# Designing a minibinder against an AbiEii toxin

A leucine projects from a loop beside a cluster of arginines on the target, the AbiEii nucleotidyl transferase toxin of a type IV toxin-antitoxin system from Eubacteriales.

Target sequence: MQIDITTGDAITPKEVLYLYKKIFEEGSFGVWAYNVETVLAEKVETILRRGELNTRPRDFYDVYILTKTQSIDHSIFLDALKSTAAHRGTTHIFINISNRLAEISESEALISRWSKYTRDYRYAEAITFEDIMDSMTTLVSTV

Starting binder, 73 residues: SRNERLYERIVSLFDRLWDAIENDAPSSVLKRLLRQIEAAYEEFRRNARSPHDKRNARIVGRRIQLDRGVVDQ

A model of the two together, with the target as the first chain:
């Protein structure tokens, strides 16, 4: 066994383990101490709040990979998103969310930062900024 | 250019403000960071001549208004 390897069998999907390691290595909470919906909600709030001036392309990667690799309960996600914004005092991000998503999607600065990120990090090279923003839009559009 | 450096400073200051919000920093810390952003923005806006710089000035100005609402809560 790989854990005996002692942390369990290597049945865990590679991409989930990779995301876990990256979160842990970057100084985030490193274990699944929250449900996945709360982790996702915090990252979505961050992207909507920071907007076009966001300098952290990793936030975009994390949203994409969580939506592609995890089963997300949409009701739990929406409750977590609202709670996060309320705690931070940022509930205004929900006003006209379609326009805010469009501004983010069309931002030359964000597109450029993402393009550079994919050149620096091979695990992201196949992911386009459009793919990420499509996932983001789907995630929040069914309010 | 000088406006490119000002823009990068504004972006760096926003990173610090947003990190402070995420970590529940005191209101006094948030207000100080916002004042620094506003000072850098006023210089940037006054010197924004190109269409590119004018667009960035609009983006930054809008963000300042939104974050002021957060800081003033």
């Amino acid at each position: 066994m790989q854990i005996d390897i002692t942390t369990g069998d290597a049945i865990t999907p590679k991409e989930v383990l990779y995301l876990y390691k990256k979160i842990f290595e970057e100084g985030s909470f490193g274990v699944w101490a929250y449900n996945v919906e709360t982790v996702l909600a915090e990252k979505v709030e961050t992207i909507l709040r920071r907007g076009e001036l966001n300098t952290r392309p990793r936030d975009f990667y994390d949203v994409y990979i969580l939506t592609k690799t995890q089963s997300i309960d949409h009701s739990i996600f929406l409750d977590a998103l609202k709670s996060t914004a309320a705690h931070r005092g940022t509930t205004h991000i929900f006003i006209n969310i379609s326009n805010r998503l469009a501004e983010i999607s069309e931002s030359e600065a964000l597109i450029s930062r993402w393009s550079k990120y994919t050149r620096d990090y091979r695990y992201a090279e196949a992911i386009t900024f459009e793919d990420i923003m499509d996932s983001m839009t789907t995630l929040v559009s069914t309010v | 250019s000088r406006n490119e450096r000002l823009y990068e400073r504004i972006v760096s200051l926003f990173d610090r403000l947003w990190d402070a919000i995420e970590n529940d920093a005191p209101s006094s810390v948030l207000k100080r960071l916002l004042r620094q952003i506003e000072a850098a923005y006023e210089e940037f806006r006054r010197n924004a001549r190109s269409p590119h710089d004018k667009r960035n000035a609009r983006i930054v100005g809008r963000r300042i208004q939104l974050d002021r609402g957060v800081v003033d809560q």

All structures here are predicted, and every binding outcome is computed from them rather than measured. Each design makes its replacements in the incumbent, the best binder so far.

## 1. D24E and I59L

Do D24E and I59L raise, lower or preserve predicted binding? They roughly preserve it, so the incumbent stays.

In a binder loop, E24 keeps the hydrogen bond D24 makes to target H87. On helix 3, L59 still touches target E52 but loses isoleucine's contact with L53, the loop leucine. These conservative changes appear tolerated together.

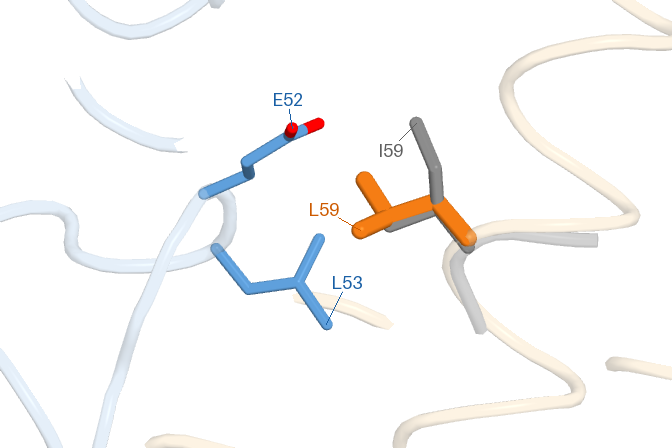
I59L beside target E52 and L53, with the old side chain gray, the new one orange and target residues blue. These views use one predicted model apiece and draw its polar contacts as dashes; the discussion ignores those that don't recur across predictions.

## 2. F14I and Q73L

Do F14I and Q73L leave predicted binding better or worse? Worse, and both are dropped.

F14, on helix 1, rests against target L53, while terminal Q73 only grazes target G89. The variant cannot be placed reliably. Losing the ring's broad hydrophobic surface is a plausible cause, though untested alone.

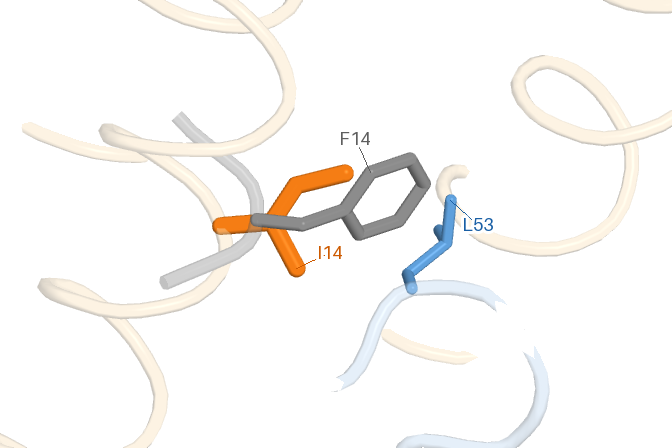
F14I beside target L53.

## 3. D15E and D19F

What is the predicted consequence of D15E with D19F? Reduced binding, so neither is kept.

On helix 1, D15 forms a salt bridge with target R50 and hydrogen-bonds to T55, while D19 pairs with R50 and R56. The variant's placement is uncertain. Phenylalanine removes a charge suited to these arginines, and the longer glutamate may fit poorly.

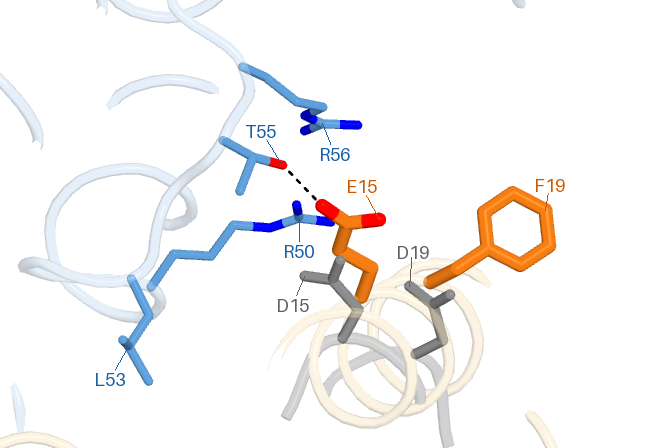
D15E and D19F near target R50, L53, T55 and R56.

## 4. V11F and D15E

Do V11F and D15E bring a predicted affinity gain? No, they bring a loss and are discarded.

V11, on helix 1, brushes target L53, T55 and R113, and a ring might crowd them. No dependable complex emerges. D15E features in both this setback and the previous one, suggesting that aspartate's shorter reach matters, without proving it.

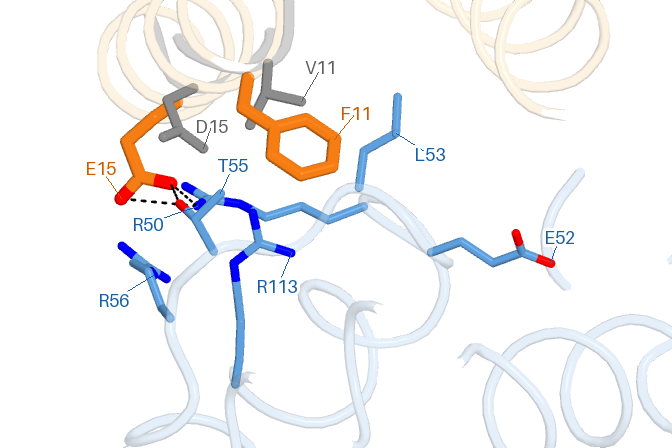
V11F and D15E near target R50, L53, T55 and R113.

## 5. V11R and I59M

Can V11R with I59M out-bind the incumbent in the prediction? No, it falls short.

Its binding arrangement is unresolved. Arginine at binder position 11 could repel target R113, while flexible methionine may sit against target E52 and L53 less snugly than I59.

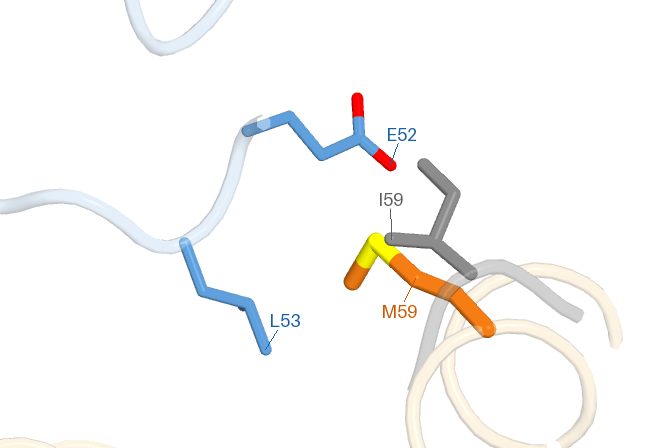
I59M beside target E52 and L53.

## 6. E8V and E22M

Do E8V and E22M raise, lower or preserve predicted binding? They lower it, and the incumbent stands.

Both lie on helix 1. E8 has no lasting target contact, but E22 forms salt bridges with target R49, R50 and R56. The variant docks unreliably, plausibly because neutral methionine cannot balance those charges.

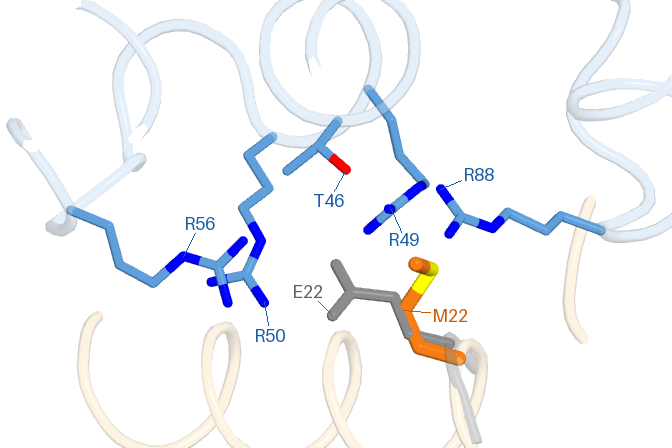
E22M, laid onto the earlier design's pose, near target R49, R50 and R56.

## 7. R62K and V70T

Do R62K and V70T leave predicted binding better or worse? Better, making this design the incumbent.

On helix 3, K62 preserves the salt bridge to target E103. T70 keeps valine's contact with target T90 and adds a hydrogen bond to the G89 backbone. A hydroxyl on a similarly shaped side chain plausibly helps, although the replacements are not separated.

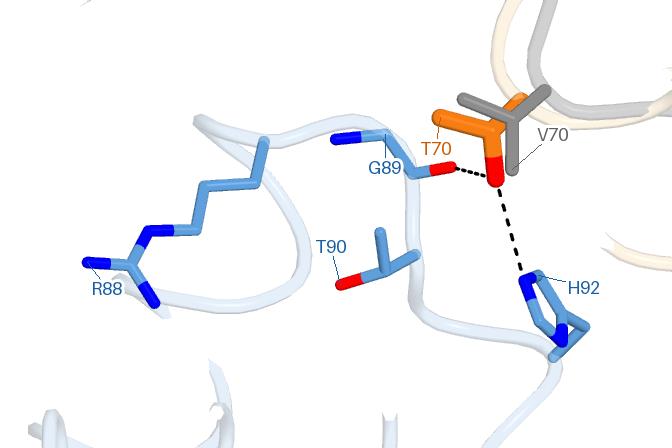
V70T beside target G89 and T90.

## 8. D24G and K62R

What do D24G and K62R mean for predicted binding? It is reduced, and both are set aside.

Glycine gives up D24's hydrogen bond and close contact with target H87, while the restored arginine still pairs with target E103. The lost loop contact is the more visible explanation, but lysine may also be preferable at 62.

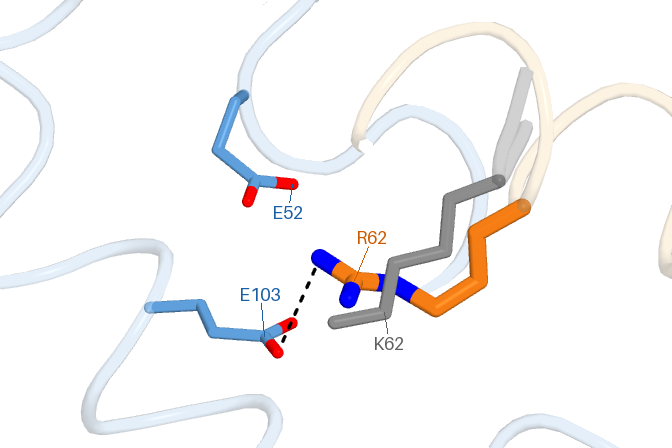
K62R near target E52 and E103.

## 9. R63S and L66F

Are R63S and L66F a predicted gain in affinity? Yes, a large one, and both carry forward.

On helix 3, R63 touches target L53 and hydrogen-bonds to the R49 backbone, but lies near positively charged R100. Serine only skims L53, surrendering that bond and removing the likely repulsion.

Where L66 meets just target H92, F66 nestles among R49, H92, I93 and R100, and makes a backbone hydrogen bond with H92. Binder W18 and I21 also gain contact with R49. Charge relief and fuller packing may both contribute.

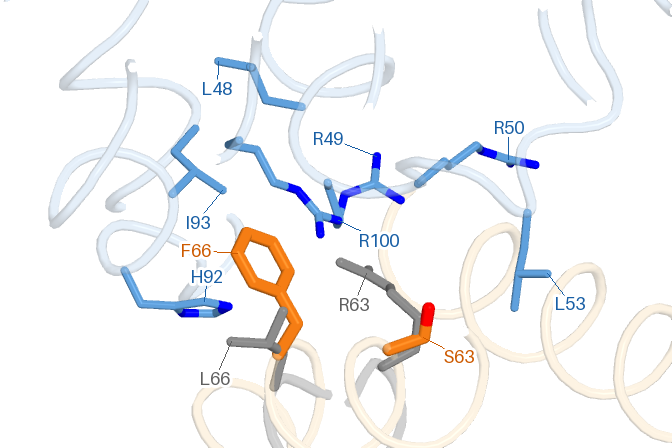
R63S and L66F among target R49, L53, H92, I93 and R100.

## 10. W18G and R55K

Is W18G with R55K expected to out-bind the incumbent? Yes, and it takes over.

Glycine on helix 1 abandons most of tryptophan's contact with target R49, R50 and L53. On helix 3, K55 forms a salt bridge with target E108, which R55 hardly reaches. Binder E22 gains a hydrogen bond to target T46, and T70 switches its bond from G89 to H92. These adjustments may outweigh the lost packing, so glycine itself need not be helpful.

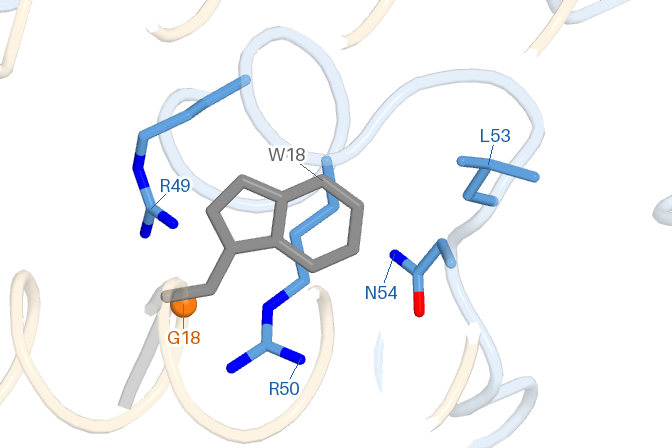
W18G near target R49, R50 and L53.

## 11. Y7W and E22D

Do Y7W and E22D raise, lower or preserve predicted binding? They lower it, so neither stays.

On helix 1, W7 meets target L53 more fully than tyrosine does. D22 keeps its salt bridges and adds target R88, but loses the T46 hydrogen bond and the packing against R49 and R88. Binder G18 gains backbone hydrogen bonds with R49 and R50, while D19 loses R56. Glutamate's length may matter alongside its charge.

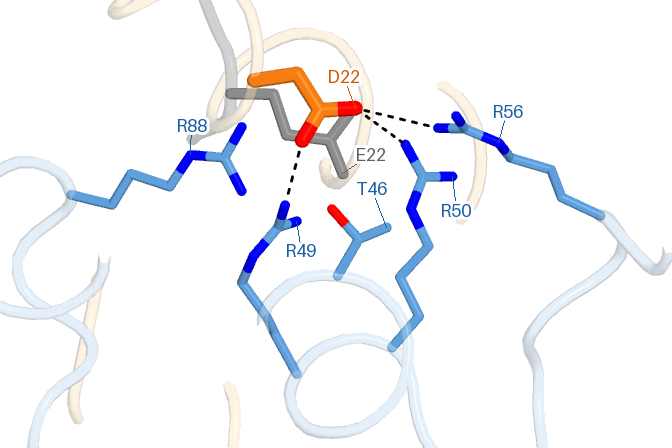
E22D among target T46, R49, R50, R56 and R88.

## 12. F14Y and I59Y

Do F14Y and I59Y leave predicted binding better or worse? Far worse, and the incumbent remains.

Binder F14 and I59 both lean on target L53, with I59 also meeting E52. No trustworthy arrangement is found for the variant. Added hydroxyls, and extra bulk at 59, may disrupt this hydrophobic contact.

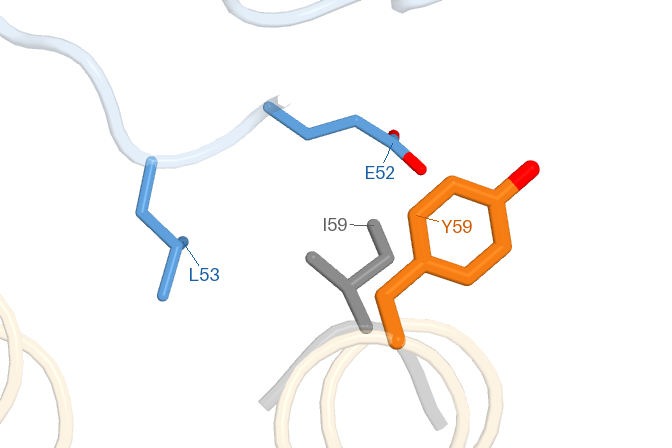
I59Y, laid onto the earlier design's pose, beside target E52 and L53.

## 13. D24E and S63H

What is the predicted consequence of D24E with S63H? Essentially unaltered binding, so the incumbent holds.

E24 preserves the contacts with target H87. In the incumbent, S63 now rests against target L53. Histidine keeps that contact, touches E52 and hydrogen-bonds to its backbone, while binder K62 gains packing with E103. The contacts do not explain why no gain follows.

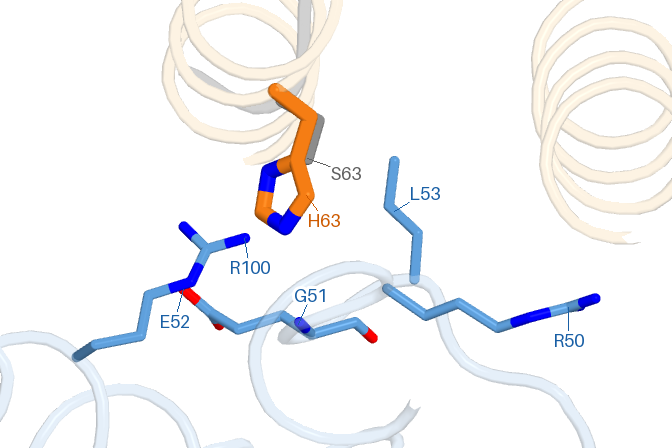
S63H beside target E52 and L53.

## 14. V60A and F66I

Do V60A and F66I bring a predicted affinity gain? No, they bring a steep loss and are dropped.

V60, on helix 3, is only marginally in touch with target L53, whereas F66 fills the space among R49, H92, I93 and R100. The modelled complex becomes unreliable, perhaps because smaller, branched isoleucine cannot replace the flat ring.

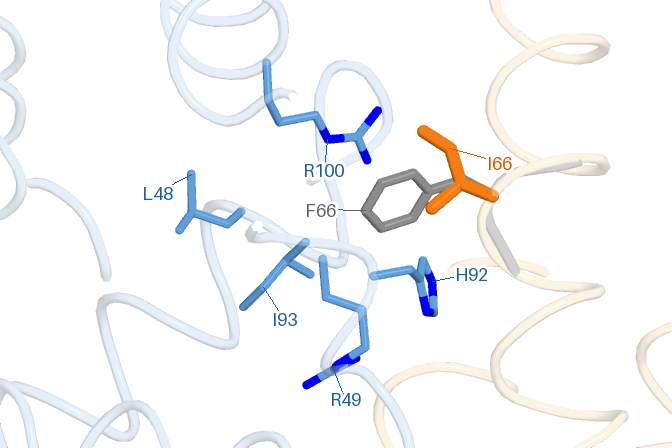
F66I, laid onto the earlier design's pose, near target R49, H92, I93 and R100.

## 15. S1G and G69P

Can S1G with G69P out-bind the incumbent in the prediction? Yes, it can, and it becomes the incumbent.

Binder position 1 has no persistent target contact with either residue. Late in helix 3, G69 skims target G89 and H92, and proline only H92. Neighbouring T70 trades its H92 hydrogen bond for the G89 backbone and settles against G89. Proline's rigidity may reposition the helix end, but the cause is unclear.

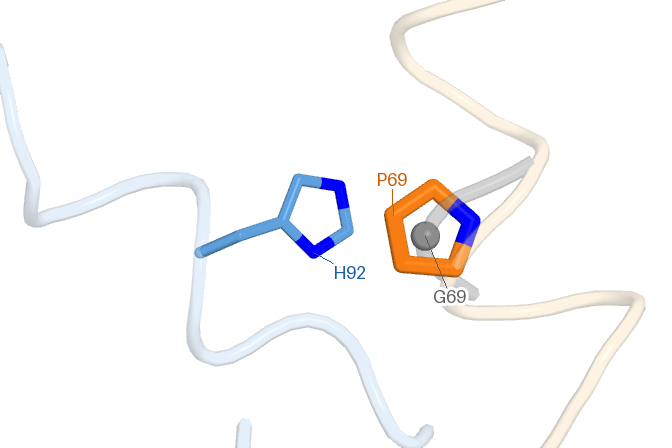
G69P beside target H92.

## 16. D19E and F66H

Do D19E and F66H raise, lower or preserve predicted binding? They lower it sharply, and neither is kept.

The variant has no convincing placement. Glutamate keeps D19's charge but may miss its geometry with target R50 and R56. Histidine is smaller and more polar than F66 and may suit the pocket by target I93 poorly.

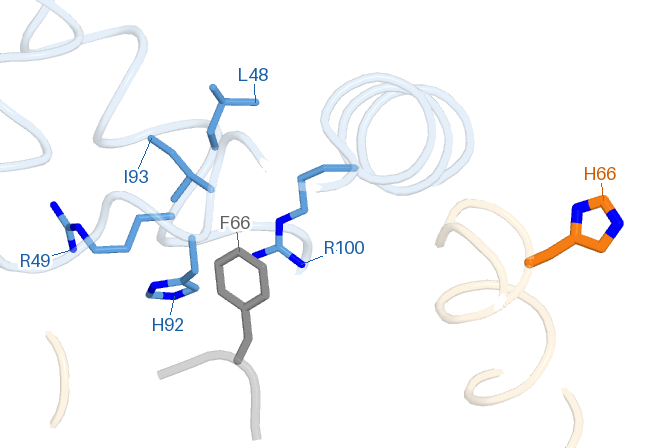
F66H, laid onto the earlier design's pose, near target R49, H92, I93 and R100.

## What this target wants

Design 15 is the best overall, with a confidently modelled interface and far better predicted binding than the start. It carries S1G, W18G, R55K, R62K, R63S, L66F, G69P and V70T.

Final sequence: GRNERLYERIVSLFDRLGDAIENDAPSSVLKRLLRQIEAAYEEFRRNARSPHDKKNARIVGKSIQFDRPTVDQ

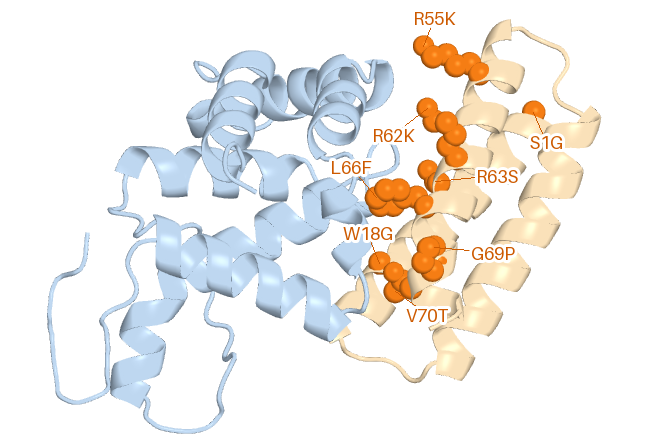
The final complex, with the target pale blue, the binder pale orange and side chains that differ from the start as orange spheres.

The predictions favor an acidic helix 1, with binder D15, D19 and E22 facing the target's R49, R50 and R56 cluster, and I21 lying against R49 and R88. Binder F14 and I59 supply hydrophobic contact with target L53, and either aspartate or glutamate at 24 reaches H87.

On helix 3, they favor phenylalanine at 66 for the pocket by target H92 and I93, an uncharged residue at 63, lysines at 55 and 62 for target E108 and E103, and P69 followed by T70's hydroxyl near target G89.

They disfavor neutralising or resizing the helix 1 acids, enlarging V11, swapping out F14, putting tyrosine or methionine at 59, and putting isoleucine or histidine at 66. Because every replacement comes paired with another, these single-position preferences remain inferences.